# Mutating a minibinder against a Bacillales polyketide cyclase / dehydrase and lipid transport protein

Target sequence: MELSFSNEVIIDCTVARVYEFLRNVENFSSWNYAVMTVEPTGDRKDTYRLTRDLVHSQEIETITVIEARTDQFLHLQAAGGRFDYESKYELTTFENKTILANHVIMKPSGASGILLKMLKGNIQREVNNNLHVLKTLMEENGSTNINAKVCLK

Starting minibinder: GLSPETLEALDELLKSIADLLFFAPPEPIDPGLPPEEYRQEKKRIGDEYAREIVRAIRAALEEAQQ

A model of the two together, with the target as the first chain:
């Protein structure tokens, strides 16, 4: 049985620019604060190694791009971490802005399913926070802030 | 008192809980914080809550033995 949730944000930026930023999966660490690094695995197309520095351990996940439709949709699958999950991004244009919808599907195994069901709302809140960081990043007008965020990766 | 095996299991439980709460902080964190400060706050909150939970479990186990 799957546990899922959705979040939505409106970004004052074109779908083409938002999609281009998201499609470059290495950018994920710049707007997902729980992510330390994202880098290509080098041995397969559209496959990335994502590293998280948790409280008492370091976690490595493999991210695979399952489907990408330019300016419309991006589907990522994650495996190797605490639980497998998928992240789907839908982009639509509204009055020269982007409506970005993110649907997350968590695939727990064993006893972790009960804990994830209890914590789903907290996880959804954290993902929503990340989407708002992305919104701020894409809407930012100051070049010095953009450079600083890129360097802090 | 609790056996060494039980104390070791409680320590592993603490680490597991803290790492899980990193993904799902039990209290809101200001999204306006710089990235490194946000991460440190997530770690602090996760560890703090995990320690409280395990402390309560340990106390209950010790009382059950008496």
């Amino acid at each position: 049985m799957e546990l899922s949730f959705s979040n939505e944000v409106i970004i004052d930026c074109t779908v083409a620019r938002v999609y281009e930023f998201l499609r470059n999966v290495e950018n994920f660490s710049s707007w997902n604060y729980a992510v330390m690094t994202v880098e290509p695995t080098g041995d397969r197309k559209d496959t990335y190694r994502l590293t998280r520095d948790l409280v008492h351990s370091q976690e490595i996940e493999t991210i695979t791009v399952i489907e990408a439709r330019t300016d419309q949709f991006l589907h990522l699958q994650a495996a190797g971490g605490r639980f497998d999950y998928e992240s789907k991004y839908e982009l639509t244009t509204f009055e020269n802005k982007t409506i970005l919808a993110n649907h997350v599907i968590m695939k727990p195994s064993g006893a972790s399913g009960i804990l994830l069901k209890m914590l789903k709302g907290n996880i959804q809140r954290e993902v929503n926070n990340n989407l708002h960081v992305l919104k701020t990043l894409m809407e930012e007008n100051g070049s010095t802030n953009i450079n600083a965020k890129v360097c802090l990766k | 008192g609790l056996s060494p095996e039980t104390l070791e299991a409680l320590d592993e439980l603490l680490k597991s809980i803290a790492d899980l709460l990193f993904f799902a902080p039990p209290e809101p964190i200001d999204p306006g914080l710089p990235p490194e400060e946000y991460r440190q706050e997530k770690k602090r909150i996760g560890d703090e809550y995990a320690r409280e939970i395990v402390r309560a479990i340990r106390a209950a186990l010790e009382e059950a033995q008496q």

All structures and outcomes described here were computed, with the effects judged at the predicted interface, and none was measured.

## Design 1: Y38H and R39K

With Y38H and R39K in its second helix, the binder was predicted to fall far behind the starting design. Y38 had rested against target Y33 and E126 and hydrogen-bonded to E126 and N129, while R39 had hydrogen-bonded to the backbone of target Y33. The shorter histidine and lysine may not have reached these partners, but the variant could not be placed reliably on the target, and neither mutation could be blamed alone. Both were dropped.

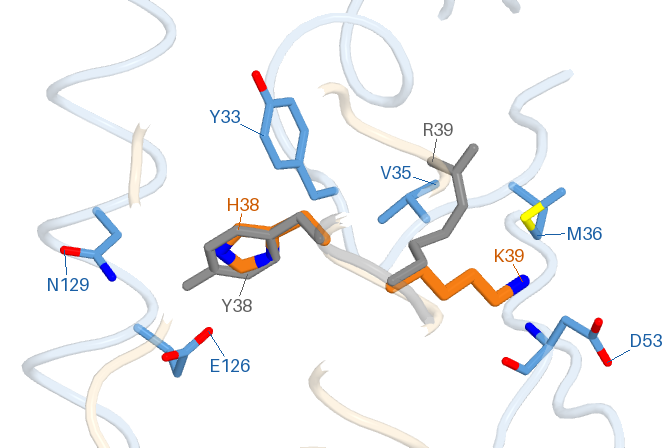
Y38H and R39K laid onto the earlier pose near target Y33, E126 and N129, with old side chains gray, new ones orange and target residues blue. These views use one predicted model apiece and draw its polar contacts as dashes; a bond that most other predictions lack is treated as absent in the text.

## Design 2: L21Y and F23V

When L21Y and F23V were introduced into the first helix, the modelled complex was about as tight as before. Tyrosine at 21 only grazed target L119, as leucine had. F23 had lain against target R52 and R82, whereas the smaller valine met target L54, a hydrophobic contact that may have compensated. The starting design remained the best so far.

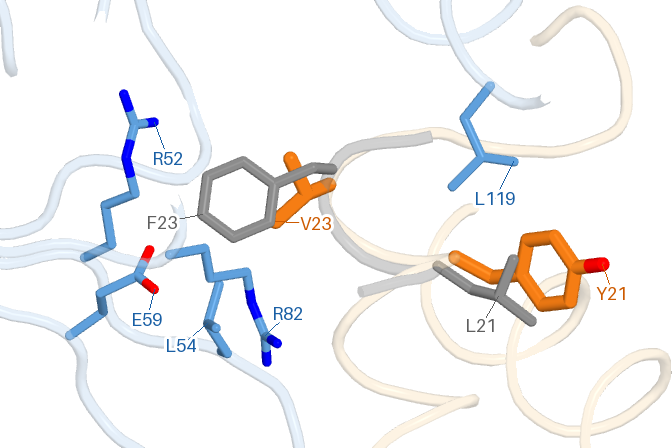
L21Y and F23V with target R52, L54, R82 and L119.

## Design 3: Y49F

Once Y49F was made, the predicted interaction was strengthened. Neither residue at this second-helix position kept steady contact with the target, and binder Y38 lost its packing against target E126, so the contacts did not explain the gain. Removing the hydroxyl may have altered the binder's own packing. Y49F was carried forward in the best design so far.

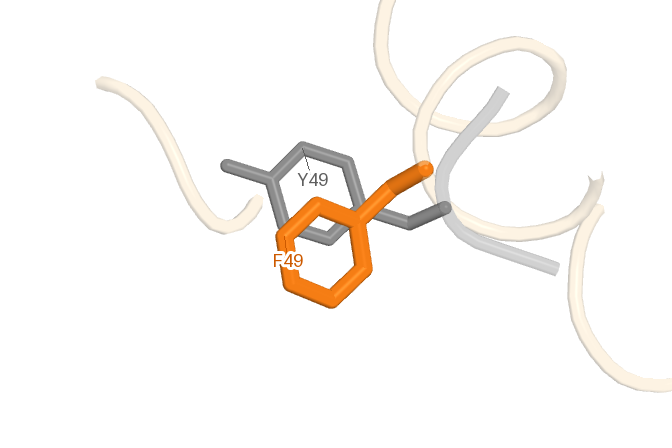
Y49F, with no target residue close enough to be drawn.

## Design 4: F23G

F23G appeared highly unfavorable to predicted binding. In the best design so far, the F23 ring lay against target R52, L54 and R82; glycine only brushed target I123 and E126. Arginine offers an aromatic ring both a flat charged group and a hydrocarbon stem to lean on. Since valine had been tolerated in design 2, the likely problem was having no side chain at all, perhaps compounded by glycine's tendency to loosen a helix. F23 stayed.

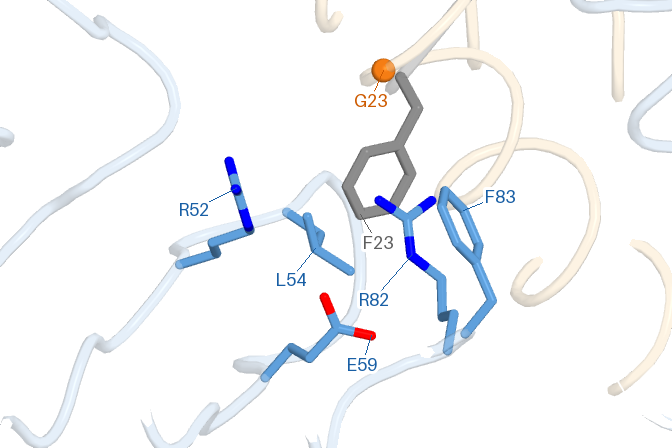
F23G with target R52, L54, R82 and F83.

## Design 5: P28D

P28D came out behind the best design so far in the prediction. Proline, in the loop between the binder's helices, had hardly met target R125, while aspartate packed against it and formed a salt bridge. An exposed charge pair often earns little because water competes for both partners, and losing proline's rigidity may have cost more. P28 was kept.

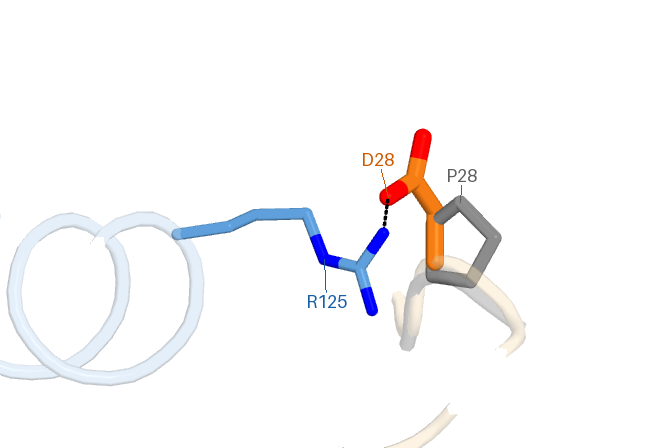
P28D beside target R125.

## Design 6: F22Y and A24S

When F22Y and A24S were introduced, the computed complex was weaker. Tyrosine kept the contacts of F22 with target A34, L54 and V55. In the loop, serine retained alanine's contacts with target N122 and I123 but lost L119. Each mutation brought a hydroxyl into largely nonpolar surroundings, a plausible cost, though their effects could not be separated. Neither was retained.

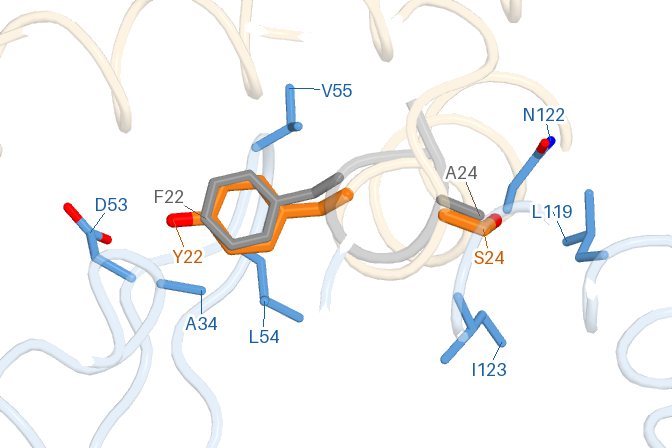
F22Y and A24S with target A34, L54, V55, L119, N122 and I123.

## Design 7: P31G

Once P31G was made, the modelled interaction was undermined. The loop proline had only skimmed target N129 and V133, and glycine had no lasting contact, although binder R39 gained packing against target Y33. So small a change in contacts suggested, as at position 28, that proline mattered mainly for holding the loop's shape. The mutation was dropped.

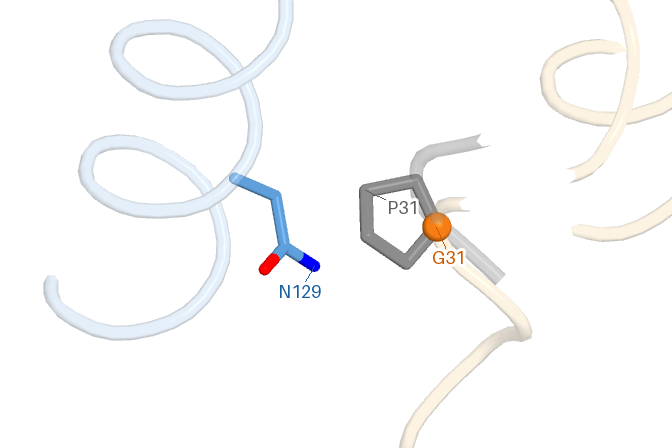
P31G near target N129.

## Design 8: L14R and D47E

L14R and D47E together seemed favorable to predicted binding. L14, in the first helix, had scarcely reached target H56, whereas arginine hydrogen-bonded to it. From the second helix, E47 preserved the hydrogen bond of D47 to H56 but gave up packing against target V55. Binder L20 also gained contact with target F83. Long polar side chains from both helices may suit this loop histidine, which can donate and accept hydrogen bonds, but neither mutation was tested alone. Both joined Y49F in the best design so far.

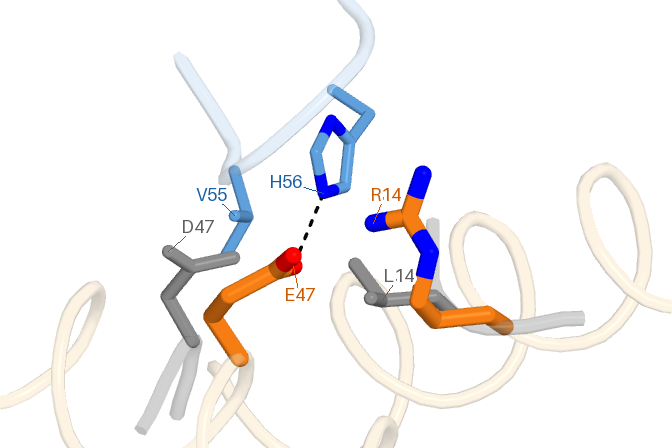
L14R and D47E with target V55 and H56.

## Design 9: I57V

I57V was predicted to come out level with the best design so far. Neither isoleucine nor valine at this second-helix position touched the target consistently, so trimming one carbon probably left the interface alone. The mutation was not adopted.

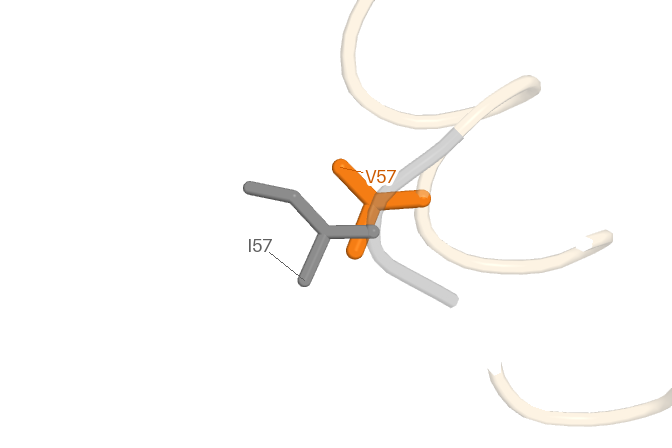
I57V, with no target residue near enough to show.

## Design 10: L20N

When L20N was introduced, the modelled complex was essentially no different in strength. Leucine had nestled against target F83, L115 and L116. Asparagine instead hydrogen-bonded to target R82 and S112, and the backbone of binder P25 gained a hydrogen bond to target N122. Polar contacts apparently made up for the lost hydrophobic ones, as can happen where a greasy patch borders polar groups. L20 stayed.

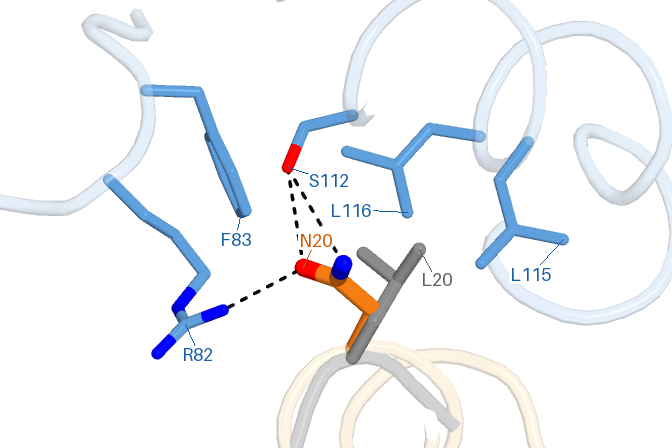
L20N among target R82, F83, S112, L115 and L116.

## Design 11: S16A and F23Y

Once S16A and F23Y were made, the predicted interaction was preserved. S16, in the first helix, had lightly touched target R82, and alanine made no steady contact. Y23 lay against target R52, L54, R82 and F83 just as phenylalanine had, suggesting room for a hydroxyl. Binder D19 lost its salt bridge to target R82 without an evident net penalty. Neither mutation was kept.

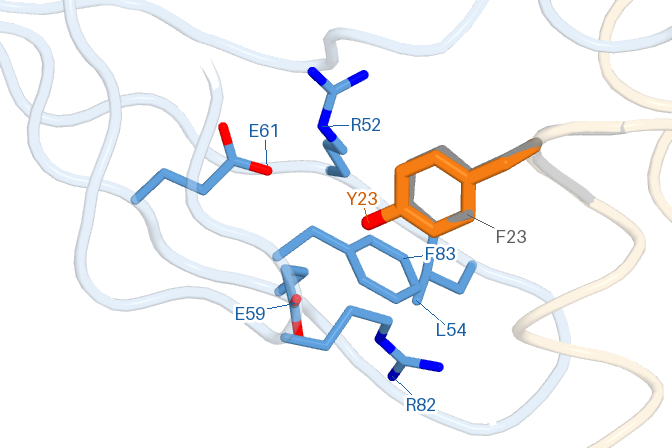
F23Y with target R52, L54, R82 and F83.

## Design 12: E12P

E12P seemed inconsequential for predicted binding. Neither residue made steady target contact from this spot in the first helix, while binder P31 gained packing against target N129. Proline usually disrupts helices, so this tolerance said little about whether the binder would fold as well. E12 was retained.

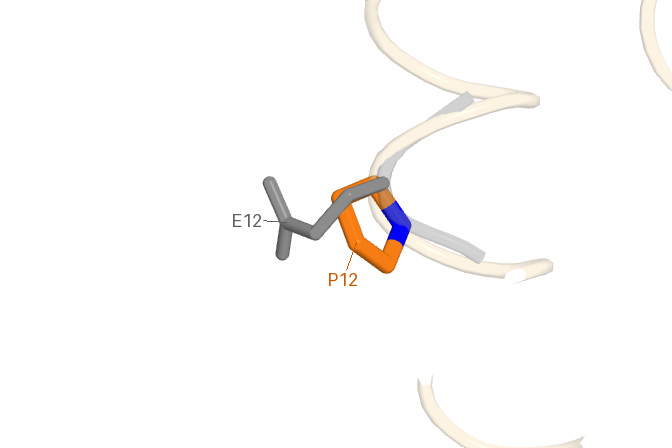
E12P, with no target residue within drawing distance.

## Design 13: F23Y and G46A

F23Y with G46A was computed to be level with the best design so far. Y23 kept the ring's contacts and this time hydrogen-bonded to target E59, while alanine in the second helix just reached target V55, which glycine had not steadily touched. Binder P31 gained packing against target N129, but binder D19 again lost its salt bridge to target R82. These gains and losses may have cancelled, and the pair was set aside.

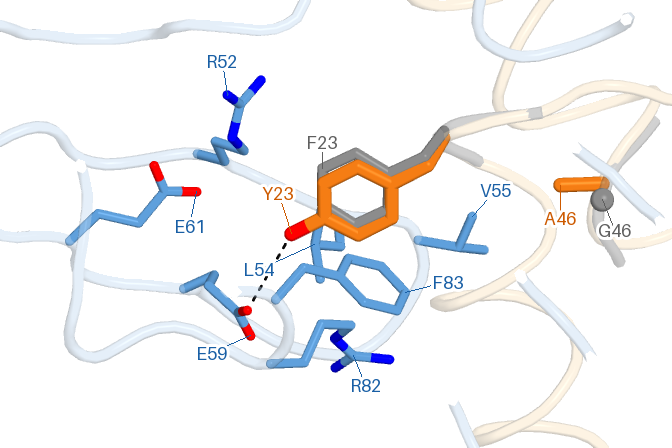
F23Y and G46A with target R52, L54, V55, E59, R82 and F83.

## Design 14: G46A

When G46A was introduced alone, the predicted complex was no tighter or weaker. The added methyl again grazed target V55, and binder P28 gained packing against target R125. Comparison with design 13 suggested that F23Y was also roughly neutral, with neither mutation hiding a benefit of the other. G46 stayed.

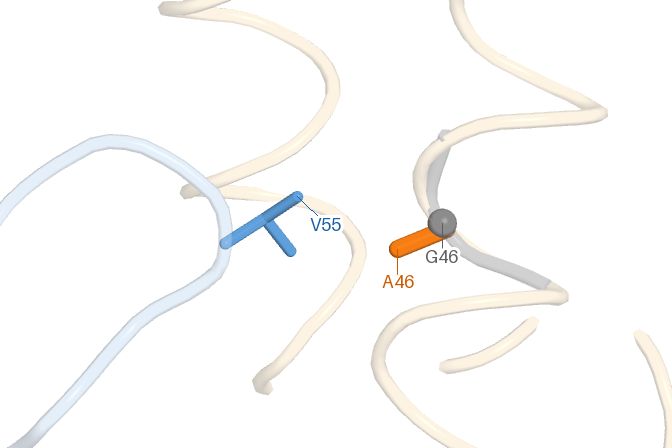
G46A beside target V55.

## Design 15: A18K

Once A18K was made, the predicted interaction was severely undermined. The small first-helix alanine had sat against target V55; lysine instead packed against and hydrogen-bonded to target H56. Binder R14 lost its own bond to H56, and binder D19 and L20 lost their respective salt bridge to target R82 and packing against F83. New contacts from binder F23, A24 and P28 to the target helix spanning N122 to R125 did not make up for this. The long, charged lysine probably crowded a snug site and shifted the binder. A18 was kept.

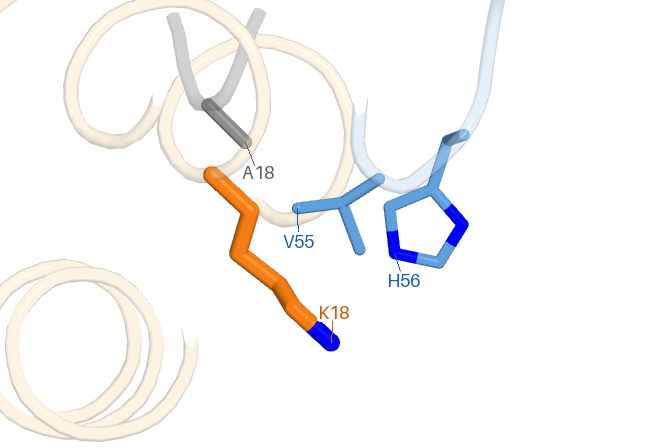
A18K with target V55 and H56.

## Design 16: D19Q and P26E

D19Q with P26E appeared strongly unfavorable to predicted binding. D19, in the first helix, had packed against target L54 and H56, hydrogen-bonded to S57 and the backbone of V55 and H56, and formed a salt bridge with R82. The loop residue P26 had only brushed target N122. No trustworthy pose emerged for the variant. A longer, neutral glutamine would probably fit the aspartate's network poorly, but losing a loop proline could also have contributed. Both mutations were dropped.

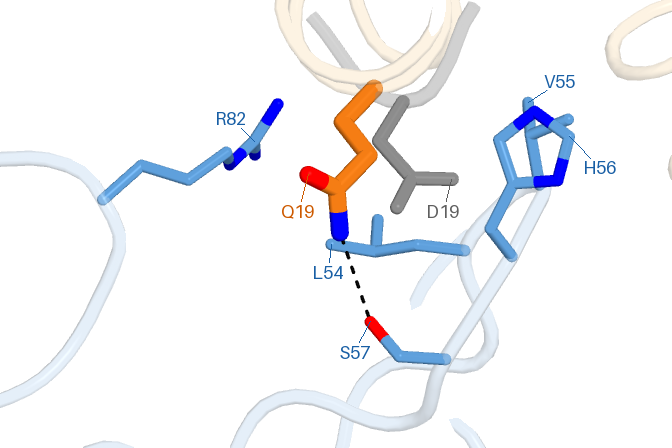
D19Q with target L54, V55, H56, S57 and R82.

## Design 17: I17L

I17L came out even with the best design so far in the prediction. Isoleucine had no steady target contact from the first helix, and leucine made only glancing contact with target L115, while binder P28 gained packing against target R125. Reshaping this hydrophobic side chain apparently buried too little extra surface to matter, and I17 remained.

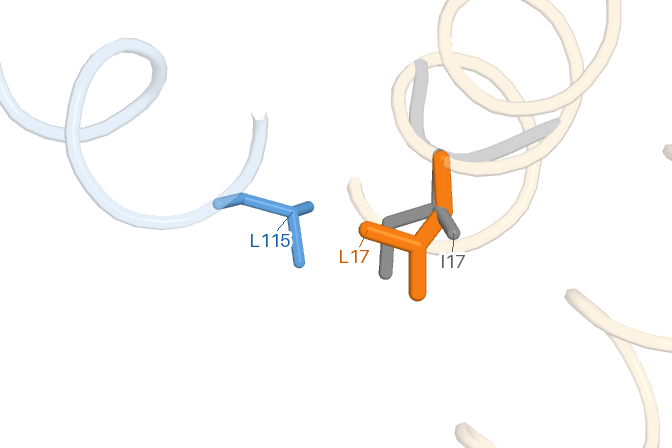
I17L near target L115.

## Design 18: Y38F

When Y38F was introduced, the modelled complex was about as strong as before. Phenylalanine still rested on target Y33 but could not hydrogen-bond to target E126 and N129. Elsewhere, binder L20 traded target F83 for S112, the backbone bond from binder P25 moved from target R125 to N122, binder F22 lost target V55, and binder P31 gained target N129. The hydroxyl therefore seemed dispensable, making its loss an unlikely sole cause of the result in design 1. Y38F was not adopted.

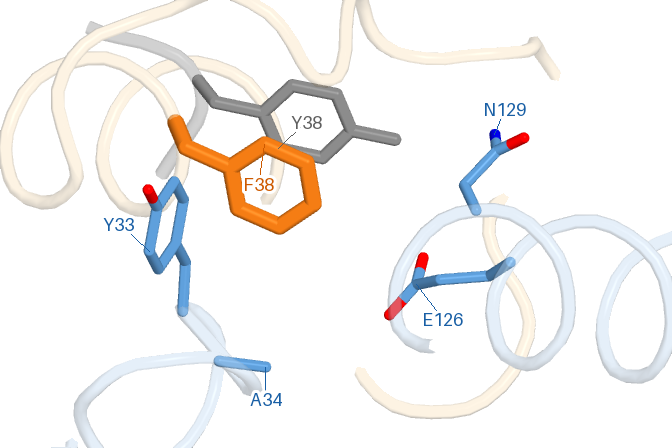
Y38F with target Y33, E126 and N129.

## Design 19: F22Y and Y38A

Once F22Y and Y38A were made, the computed interaction was weakened. Y22 again kept the contacts with target A34, L54 and V55. A38 still touched target Y33 but lacked the hydrogen bonds to target E126 and N129. Because Y38F had shed those bonds harmlessly, the lost ring or the added hydroxyl at 22 was a likelier cause. F22Y appeared in both this design and design 6, but never alone, so its role stayed uncertain. Neither mutation was kept.

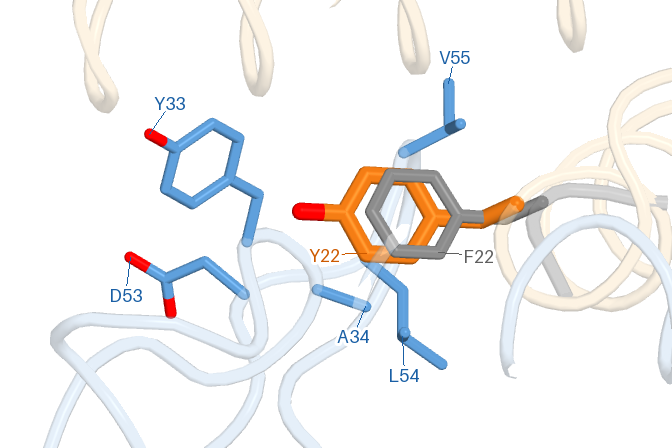
F22Y with target Y33, A34, L54 and V55.

## The final design

The best design overall was design 8, carrying L14R, D47E and Y49F. It was predicted to bind far better than the starting design, and its interface was modelled with confidence.

Final sequence: GLSPETLEALDELRKSIADLLFFAPPEPIDPGLPPEEYRQEKKRIGEEFAREIVRAIRAALEEAQQ

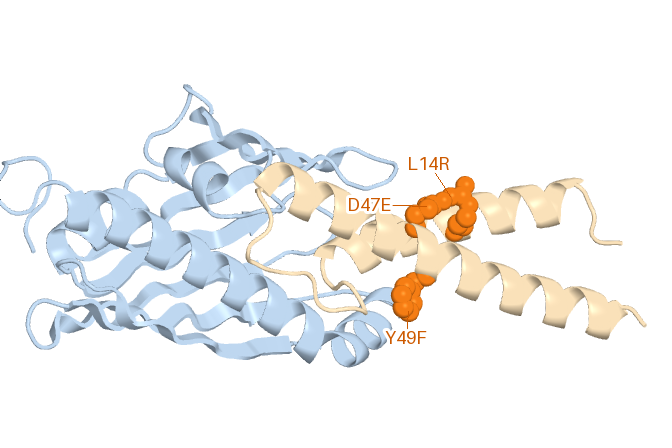
The final complex, with the target pale blue, the binder pale orange and the mutated side chains shown as orange spheres.

## What this target wants from a binder

The predictions favored a close fit around the target loop from L54 to S57. That meant a small residue at binder position 18 against target V55, aspartate at 19 bonding to the loop, and phenylalanine at 22 against target A34, L54 and V55. Arginine at 14 and glutamate at 47, both reaching target H56, were favored as a pair. The evidence for D19 and F22 came only from their contacts and from double mutations.

Binder position 23 needed a side chain to cover target L54 or the neighboring arginines: phenylalanine served, and tyrosine and valine were tolerated alongside other mutations. Position 20 accepted either hydrophobic packing or hydrogen bonding. Along the target helix from L119 to N129, the favored design kept binder A24 and P25, with prolines at 28 and 31 probably shaping the loop. In the second helix it kept a large aromatic ring at 38 and R39 against target Y33, and K42 paired with target E126, although K42 was never varied. Phenylalanine was preferred to tyrosine at 49 despite making no steady target contact.

The predictions argued against lysine at 18, glycine at 23 and replacing proline at 28 or 31, and, less directly, against disturbing D19, changing Y38 and R39 together, or adding hydroxyls at 22 and 24. A new hydrogen bond or salt bridge did not by itself improve predicted binding, and seemed worthwhile only when the surrounding fit survived.